The starting design is an 86-residue minibinder set against a phenylalanine–tRNA ligase beta subunit-related protein from Xenorhabdus sp. Reich. All structures and binding effects here are model predictions, and experiments might disagree.

Target: MKLLISDDVFSIFPEMEIHGVIFHDIDLNSVPNVSFDDITAIDNEKIENELIIWKDVYKRFPRDKKAKVSIDYLFKAIRNGKLKKISSLVDIYNYASLISYSPFGGECLHSMKDGELALTIANGEEIFQPLFSNDYEKPLSGEIIWRFGHNDVVCRSMNFKESDKFKITDSTNSVIFLSEKPFQNMQGEPESGINFLLSSLSNVSKSYLSFNLNSNNSYLYF

Starting binder: MEKEIDIEELEKIPEVEKEVENLIENIKNSGFDEISVFFKVDPSQAPLFKKFRHRPIIQKDGGVYLLRITLTPNNHLRIQVERLKD

In silico complex, binder last:
């Protein structure tokens, strides 16, 4: 497996960082349950300022008209008491997003065999199946996407729209968690989210590896 | 709290030997100066790892690498490879 940020992405975001952690062979029966009720204080000014910066990020590439950073939804949902539990691993990375003010996503590694997971610029011919859909669509040419191999979209518009093909399921025990930090002046602190993921899952996993990709270290074999 | 492991004892744990080779290849092919992976070990195997010393230097394919294998307090084997020179 290879993880990378393509060179074209750095042409748009020279300061791009990808923070992440890979867990293998998680004991699913021992995964902790998180509670969103434990998040008792949200810095509303911090998230409002962060979302303004994220709007500027999304203006820099072609995208779905409705594209927003994933944390826009999470912070709205938790404020309104409407943030639903989905699954242990998904709830854990959503919790990481909320405490770090940074977008975290997760992908099932069982669906990714001997291939390349890249943050890259779409050519517009790639194939994407939205979550809970039997329909297929294409990204826009020039859109920043997560892609597996040459053709399979993992996530459209950076962290906005997840694929059904690579989603975490109830049987997923090997995962990669990823957080994008396009600008160094962002207030989001992805490392605090990574530390939470490590504290939650390291003792119930056979192995793990954390990393930070940037323009000097743009790829990792795992 | 972490204890270093003799490389000769590493050869008795085939999955660890393979992971060390993968980490060297990753450093060679990337811009990382250092990379670590953590493996959970069975508590019954922990005594095998307690009395080892650091094996500091590997020369491979013209590169020079520092290898550190340590047992963490929570029974993980930390496998660390660091590039010393090109």
């Amino acid at each position: 497996m290879k993880l990378l940020i393509s060179d074209d992405v750095f042409s748009i975001f020279p300061e791009m960082e990808i923070h992440g952690v890979i867990f293998h062979d998680i004991d699913l029966n021992s995964v902790p349950n998180v509670s969103f009720d434990d998040i008792t204080a949200i810095d509303n000014e911090k998230i409002e300022n962060e979302l303004i910066i994220w709007k500027d990020v999304y203006k820099r590439f072609p995208r779905d008209k409705k594209a927003k950073v994933s944390i826009d939804y999470l912070f709205k949902a938790i404020r309104n008491g409407k943030l639903k539990k989905i699954s242990s691993l998904v709830d854990i990375y959503n919790y990481a997003s909320l405490i770090s003010y940074s977008p975290f996503g997760g992908e099932c590694l069982h669906s990714m065999k001997d291939g390349e997971l890249a943050l890259t610029i779409a050519n517009g011919e790639e194939i994407f199946q939205p979550l809970f859909s039997n329909d297929y669509e294409k990204p826009l040419s020039g859109e920043i996407i997560w892609r597996f191999g040459h053709n399979d979209v993992v996530c459209r518009s950076m962290n906005f729209k997840e694929s059904d093909k690579f989603k975490i399921t109830d049987s997923t025990n090997s995962v990669i968690f990823l957080s994008e930090k396009p600008f160094q002046n962002m207030q989001g602190e992805p490392e605090s989210g990574i530390n939470f993921l490590l504290s939650s899952l390291s003792n119930v996993s056979k192995s793990y590896l954390s990393f930070n990709l940037n323009s000097n270290n743009s790829y990792l074999y795992f | 709290m972490e204890k270093e492991i003799d490389i000769e004892e590493l050869e008795k744990i085939p999955e660890v030997e393979k992971e060390v080779e993968n980490l060297i290849e990753n450093i060679k092919n990337s811009g990382f100066d250092e990379i670590s992976v953590f493996f959970k070990v069975d508590p019954s195997q922990a005594p095998l790892f307690k009395k080892f010393r650091h094996r500091p230097i590997i020369q491979k394919d013209g590169g020079v690498y520092l290898l550190r294998i340590t047992l963490t307090p929570n029974n993980h084997l930390r496998i660390q490879v660091e590039r010393l020179k090109d």

The binder sits at the target's C-terminal end; residues numbered above 200 are always the target's. Its first strand pairs with a target strand, Phe38 with Tyr208 and Lys40 with Lys206. From its second helix, Asn26 hydrogen-bonds to the backbone of Tyr221, while Asn74 and His76 reach Asn203 and Ser202.

## Variant 1: positions 25 and 40

With arginine in place of both Glu25 and Lys40, the complex is predicted to be much tighter. Glu25 had no steady partner, whereas Arg25 lies against Tyr221. Arg40 keeps the strand pairing, touches Asn203 and hydrogen-bonds to the Ser205 backbone. Arginine's flat, donor-rich tip suits both rings and carbonyls, so either replacement could be responsible. This becomes the current lead.

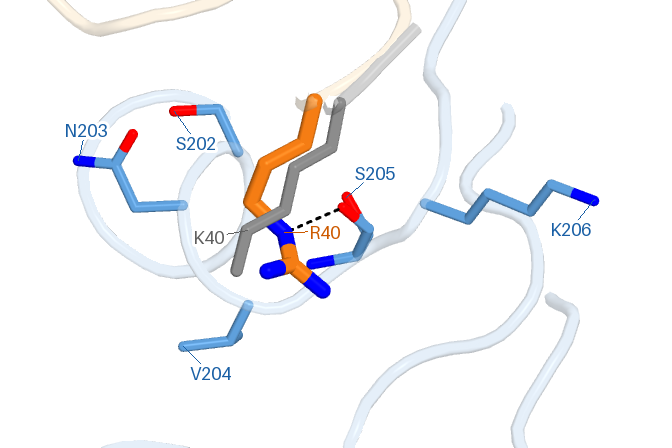
Arginine (orange) in place of Lys40 (gray), with target residues Ser202 to Lys206 in blue. Each close-up shows one of several predicted models, with close polar atoms joined by dashes; the text counts only contacts that most of the models share.

## Variant 2: positions 38 and 74

When tyrosine goes in place of Phe38 and threonine in place of Asn74, predicted binding is essentially unchanged. Tyr38 meets Tyr208 just as phenylalanine did. Thr74 gives up the hydrogen bond to Asn203, suggesting that bond is dispensable. The lead stands.

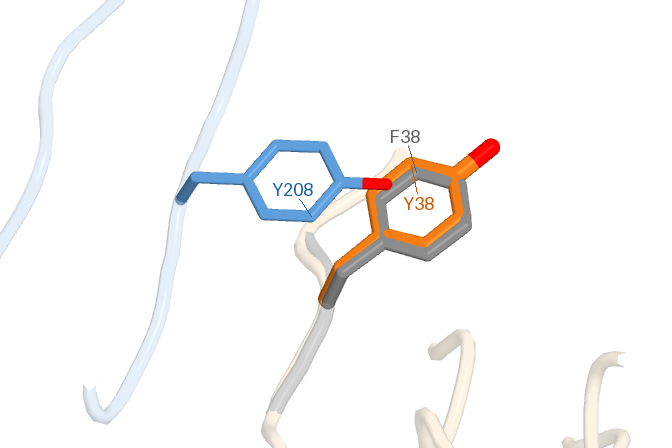
Tyrosine in place of Phe38, beside Tyr208.

## Variant 3: positions 40 and 74

Methionine in place of both Arg40 and Asn74 weakens modelled binding. Both methionines touch Asn203, but the side-chain hydrogen bonds to Ser205 and Asn203 disappear. Nonpolar contact seems a poor substitute along this polar loop.

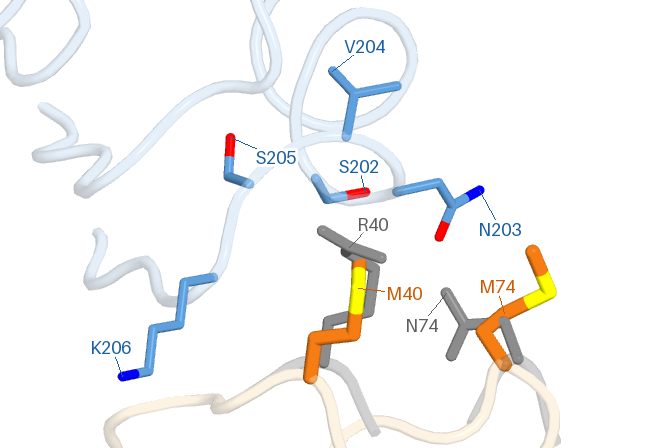
Methionines in place of Arg40 and Asn74, near Ser202 to Lys206.

## Variant 4: positions 38 and 40

The variant with asparagine in place of Phe38 and tyrosine in place of Arg40 is expected to bind less tightly than the current lead. The strands stay paired, but Tyr40 misses the Ser205 bond and Asn38 offers Tyr208 less surface. Either could account for the loss.

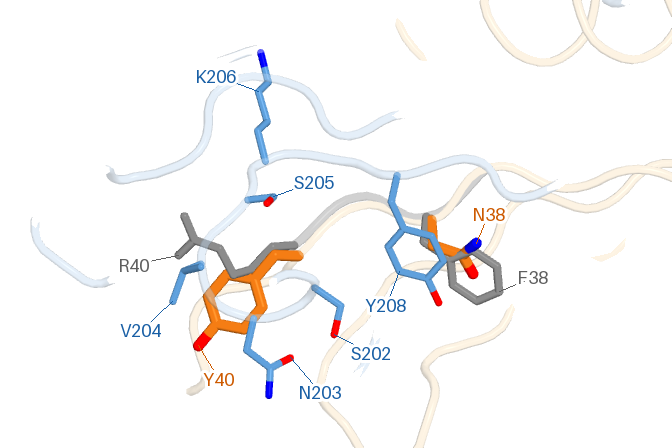
Asparagine in place of Phe38 and tyrosine in place of Arg40, with Ser202 to Lys206 and Tyr208.

## Variant 5: positions 25 and 29

With tryptophan in place of Arg25 and glutamine in place of Asn29, predicted binding falls sharply. Both touch Tyr221, which Asn29 only grazed, while Arg40 and His76 slip off Asn203. A bulky ring may reseat the binder, though the contacts give no clear cause.

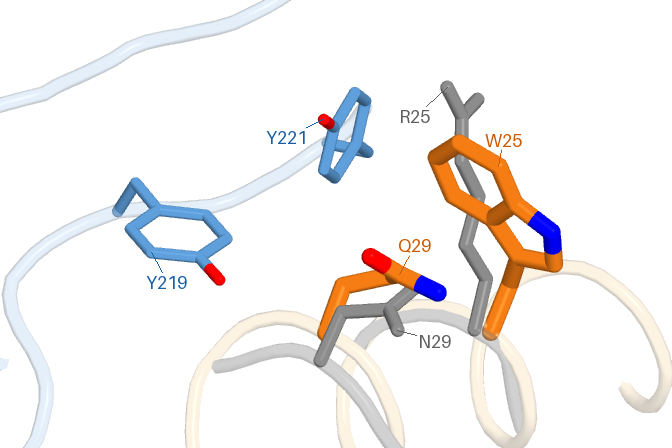
Tryptophan in place of Arg25 and glutamine in place of Asn29, by Tyr219 and Tyr221.

## Variant 6: positions 25 and 35

Tyrosine in place of Arg25, with valine in place of Ile35, greatly weakens computed binding. Tyr25 still meets Tyr221, and Val35 loses only a faint touch on Leu220. The contacts explain little, but this variant too trades the flexible cation at 25 for a ring.

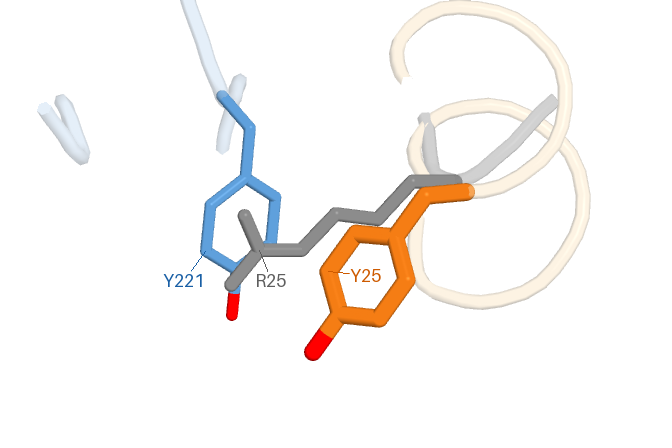
Tyrosine in place of Arg25, next to Tyr221.

## Variant 7: positions 22 and 38

The complex with isoleucine in place of Asn22 and tyrosine in place of Phe38 is modelled as about as tight as the current lead's. Ile22 cannot make asparagine's hydrogen bond to the Tyr221 backbone but still rests against that residue, which may suffice. Tyr38 again preserves the Tyr208 contacts. Neither is kept.

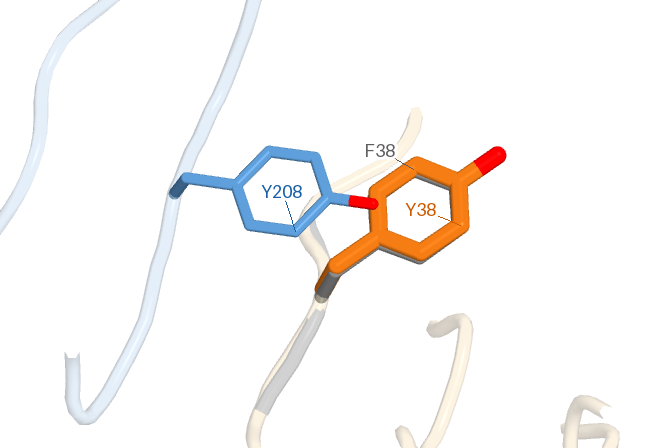
Tyrosine in place of Phe38, with Tyr208.

## Variant 8: positions 29 and 74

When tryptophan goes in place of Asn29 and leucine in place of Asn74, predicted binding is much weakened. For all its size, Trp29 only skims Tyr219 and Tyr221. Leu74 loses the bond to Asn203, and Arg40 and His76 leave that residue too. Since Thr74 tolerated losing the bond, that alone is an unlikely explanation.

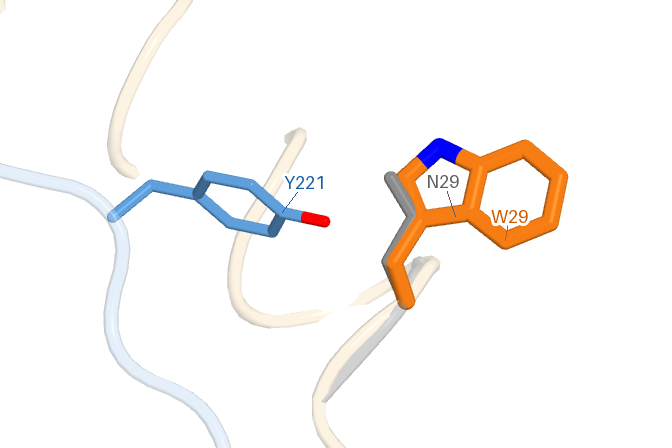
Tryptophan in place of Asn29, near Tyr221.

## Variant 9: positions 30 and 39

Isoleucine in place of Ser30, with arginine in place of Phe39, costs a great deal of predicted affinity. Ser30 hydrogen-bonded to the Tyr219 backbone; Ile30 has no hydroxyl and merely brushes Asn216 and Asn217. Arg39 brings positive charge close to Lys206. Both the lost bond and repulsion are plausible causes.

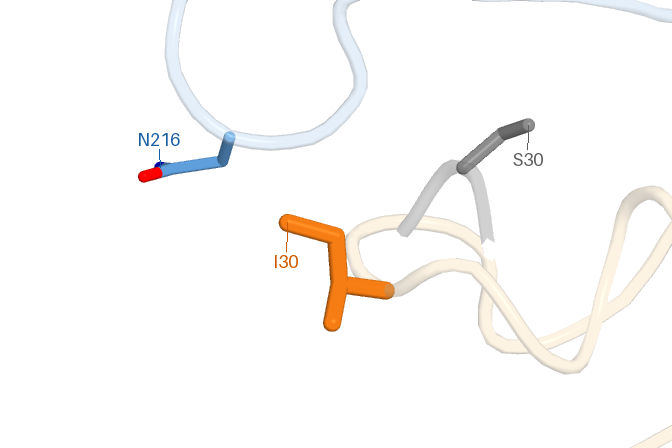
Isoleucine in place of Ser30, near Asn216, with the old binder overlaid on the new pose.

## Variant 10: positions 29 and 39

The variant with glutamate in place of Asn29 and leucine in place of Phe39 is predicted to bind more tightly than the current lead. The longer Glu29 reaches Tyr221 and hydrogen-bonds to it, a natural role for a carboxylate. Leu39 lies against Lys206, where phenylalanine lay against Ser207, and His76 shifts its backbone partner from Ser202 to Ser205. The credit cannot be divided, and both replacements enter the current lead.

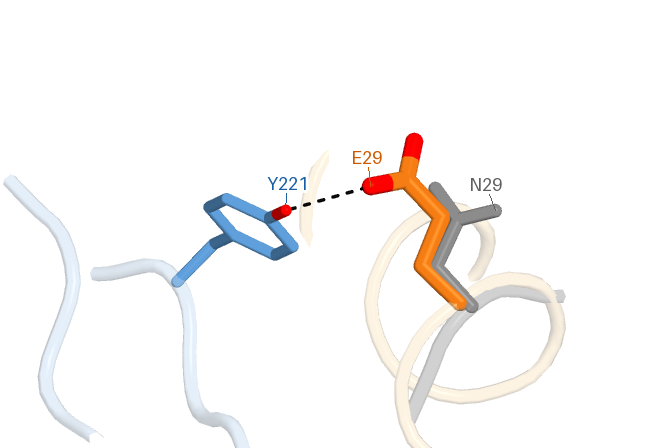
Glutamate in place of Asn29, beside Tyr221.

## Variant 11: positions 22 and 39

With serine in place of Asn22 and methionine in place of Leu39, modelled binding is weakened. Ser22 appears too short for Tyr221, keeping neither asparagine's bond nor the contact isoleucine offered. Met39 hardly reaches Lys206, and the lead's salt bridge from Glu15 to that lysine is lost.

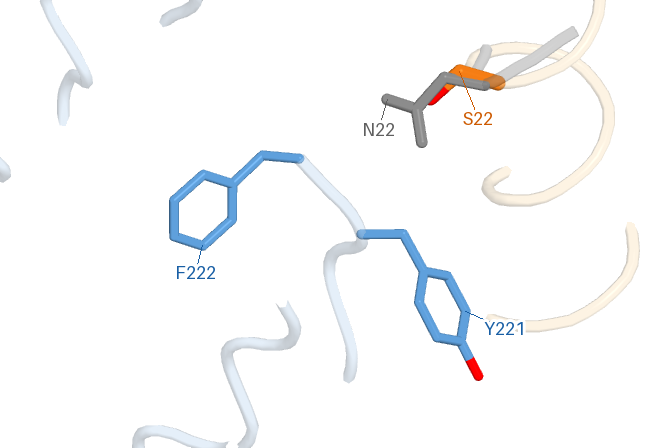
Serine in place of Asn22, by Tyr221 and Phe222.

## Variant 12: positions 38 and 75

Tyrosine in place of Phe38, with glycine in place of Asn75, leaves predicted binding about where it was. Tyr38 behaves as before, and neither residue at 75 steadily contacts the target. Arg40 swaps its bond from the Ser205 backbone to that of Asn203, so its exact partner may matter little. The lead stays.

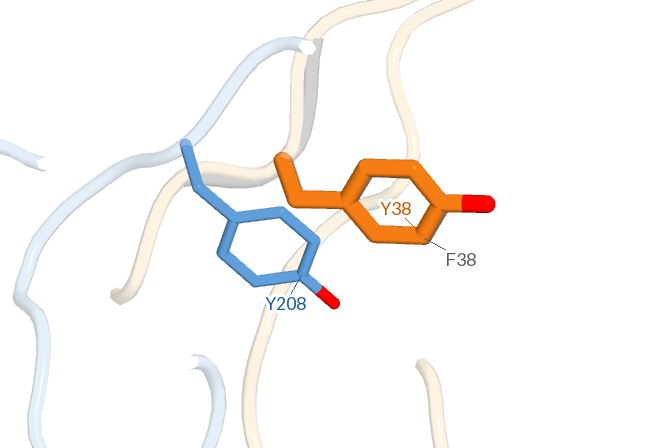
Tyrosine in place of Phe38, against Tyr208.

## Variant 13: positions 23 and 29

With phenylalanine in place of Leu23 and arginine in place of Glu29, the complex is predicted to be far looser. Phe23 loses leucine's light touch on Leu209, and Arg29 abandons Tyr221. Asn22 leaves Tyr221 too, and the Glu15 salt bridge breaks. The helix seems displaced, perhaps by bulk at 23 or by a new cation near Arg25.

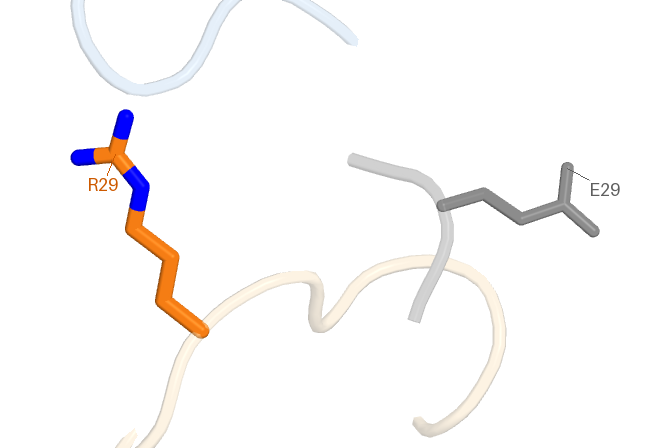
Arginine in place of Glu29, with the old binder overlaid on the new pose and no target residue near enough to draw.

## Variant 14: positions 31 and 39

When leucine goes in place of Gly31 and glutamate in place of Leu39, expected binding drops steeply. Leu31, like glycine, scarcely meets Asn216 and Asn217. Glu39 forms no salt bridge with Lys206 and loses leucine's snug contact, suggesting that nonpolar surface serves better here than opposite charge.

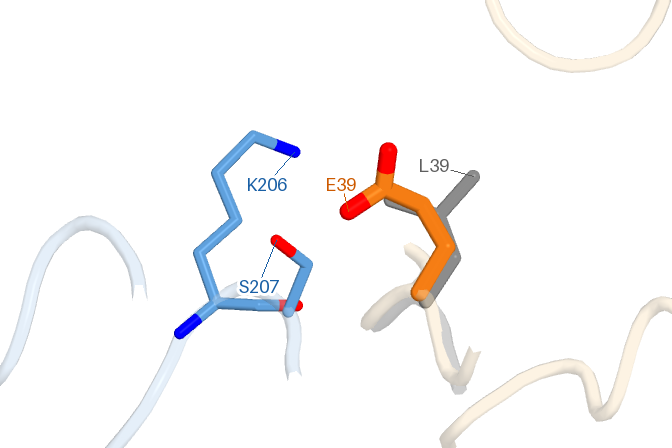
Glutamate in place of Leu39, near Lys206 and Ser207.

## Variant 15: positions 25 and 31

Lysine in place of Arg25, with arginine in place of Gly31, makes little difference to computed binding. Lys25 keeps the Tyr221 contact, consistent with a preference for a long cation. Arg31 stays at the fringe, so glycine is apparently not essential. The lead is unchanged.

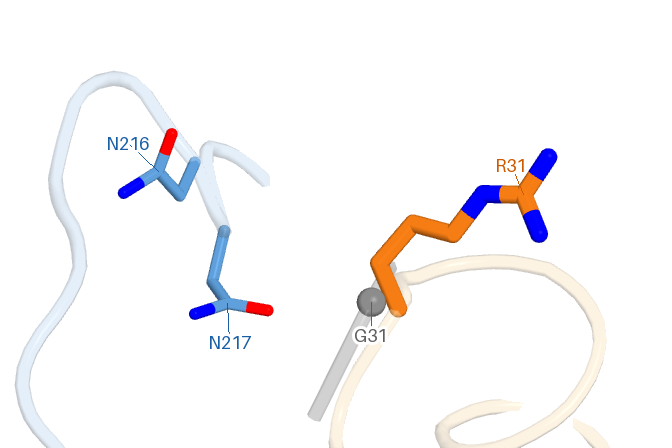
Arginine in place of Gly31, by Asn216 and Asn217.

## Variant 16: positions 32 and 38

The variant with glutamine in place of Phe32 and leucine in place of Phe38 is predicted to bind far less tightly. Phe32 nestled among Leu213, Asn217 and Leu220, and Phe38 lay against Tyr208. Without these rings the binder cannot be placed reliably, so its new contacts are unknown. Losing hydrophobic anchorage is a reasonable guess.

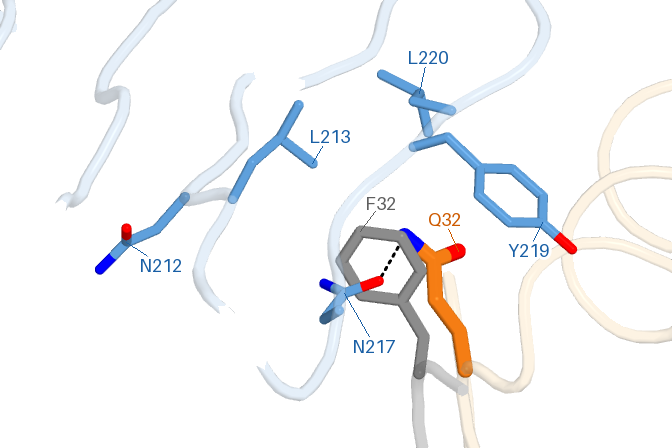
Glutamine in place of Phe32, with Asn212, Leu213, Asn217, Tyr219 and Leu220.

## Variant 17: positions 26 and 40

With isoleucine in place of Asn26 and glutamine in place of Arg40, predicted binding is greatly weakened. Ile26 still touches Leu220 and Tyr221 but cannot bond to the backbone, and Asn22 and Glu29 lose their Tyr221 bonds as well. Gln40 misses Ser205. Losing polar contacts at both ends probably explains the fall.

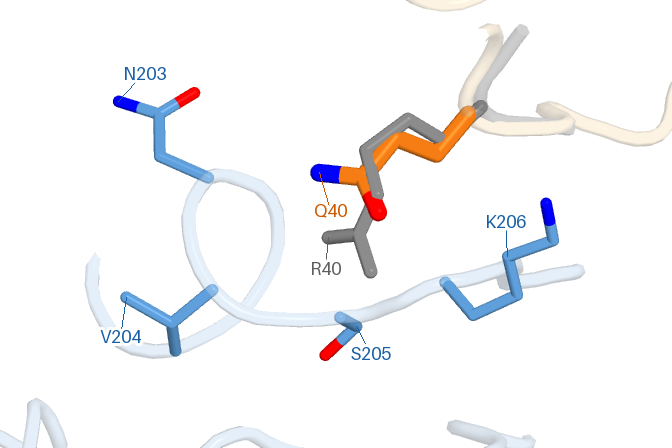
Glutamine in place of Arg40, beside Asn203 to Lys206.

## What this target wants

The best design is variant 10, carrying Arg25, Glu29, Leu39 and Arg40, and its modelled interface is confident.

Final binder: MEKEIDIEELEKIPEVEKEVENLIRNIKESGFDEISVFLRVDPSQAPLFKKFRHRPIIQKDGGVYLLRITLTPNNHLRIQVERLKD

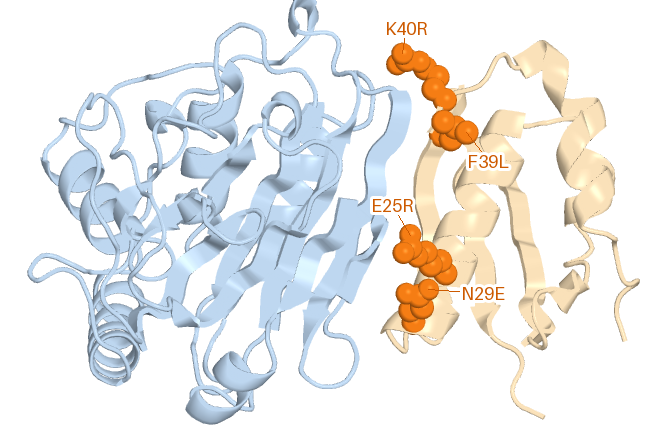
The final complex, target pale blue and binder pale orange, with side chains changed from the start as orange spheres.

Because replacements came in pairs, individual preferences remain inferences. The predictions favor a strand paired with Lys206 and Tyr208, carrying phenylalanine or tyrosine at 38, leucine at 39 against Lys206, and arginine at 40 to reach the neighboring loop's backbone. Ile35 and Val37 cover Leu209, Phe32 sits against Leu213 and Leu220, and Glu15 pairs with Lys206.

Along the helix, they favor surrounding Tyr221 with asparagine or isoleucine at 22, arginine or lysine at 25, and glutamate at 29, while Asn26 and Ser30 bond to the target's backbone. Positions 31, 74 and 75 allow some latitude. They disfavor rings at 25, tryptophan or arginine at 29, either charge at 39, neutral residues at 40, nonpolar ones at 26 and 30, and removing the rings at 32 and 38 together.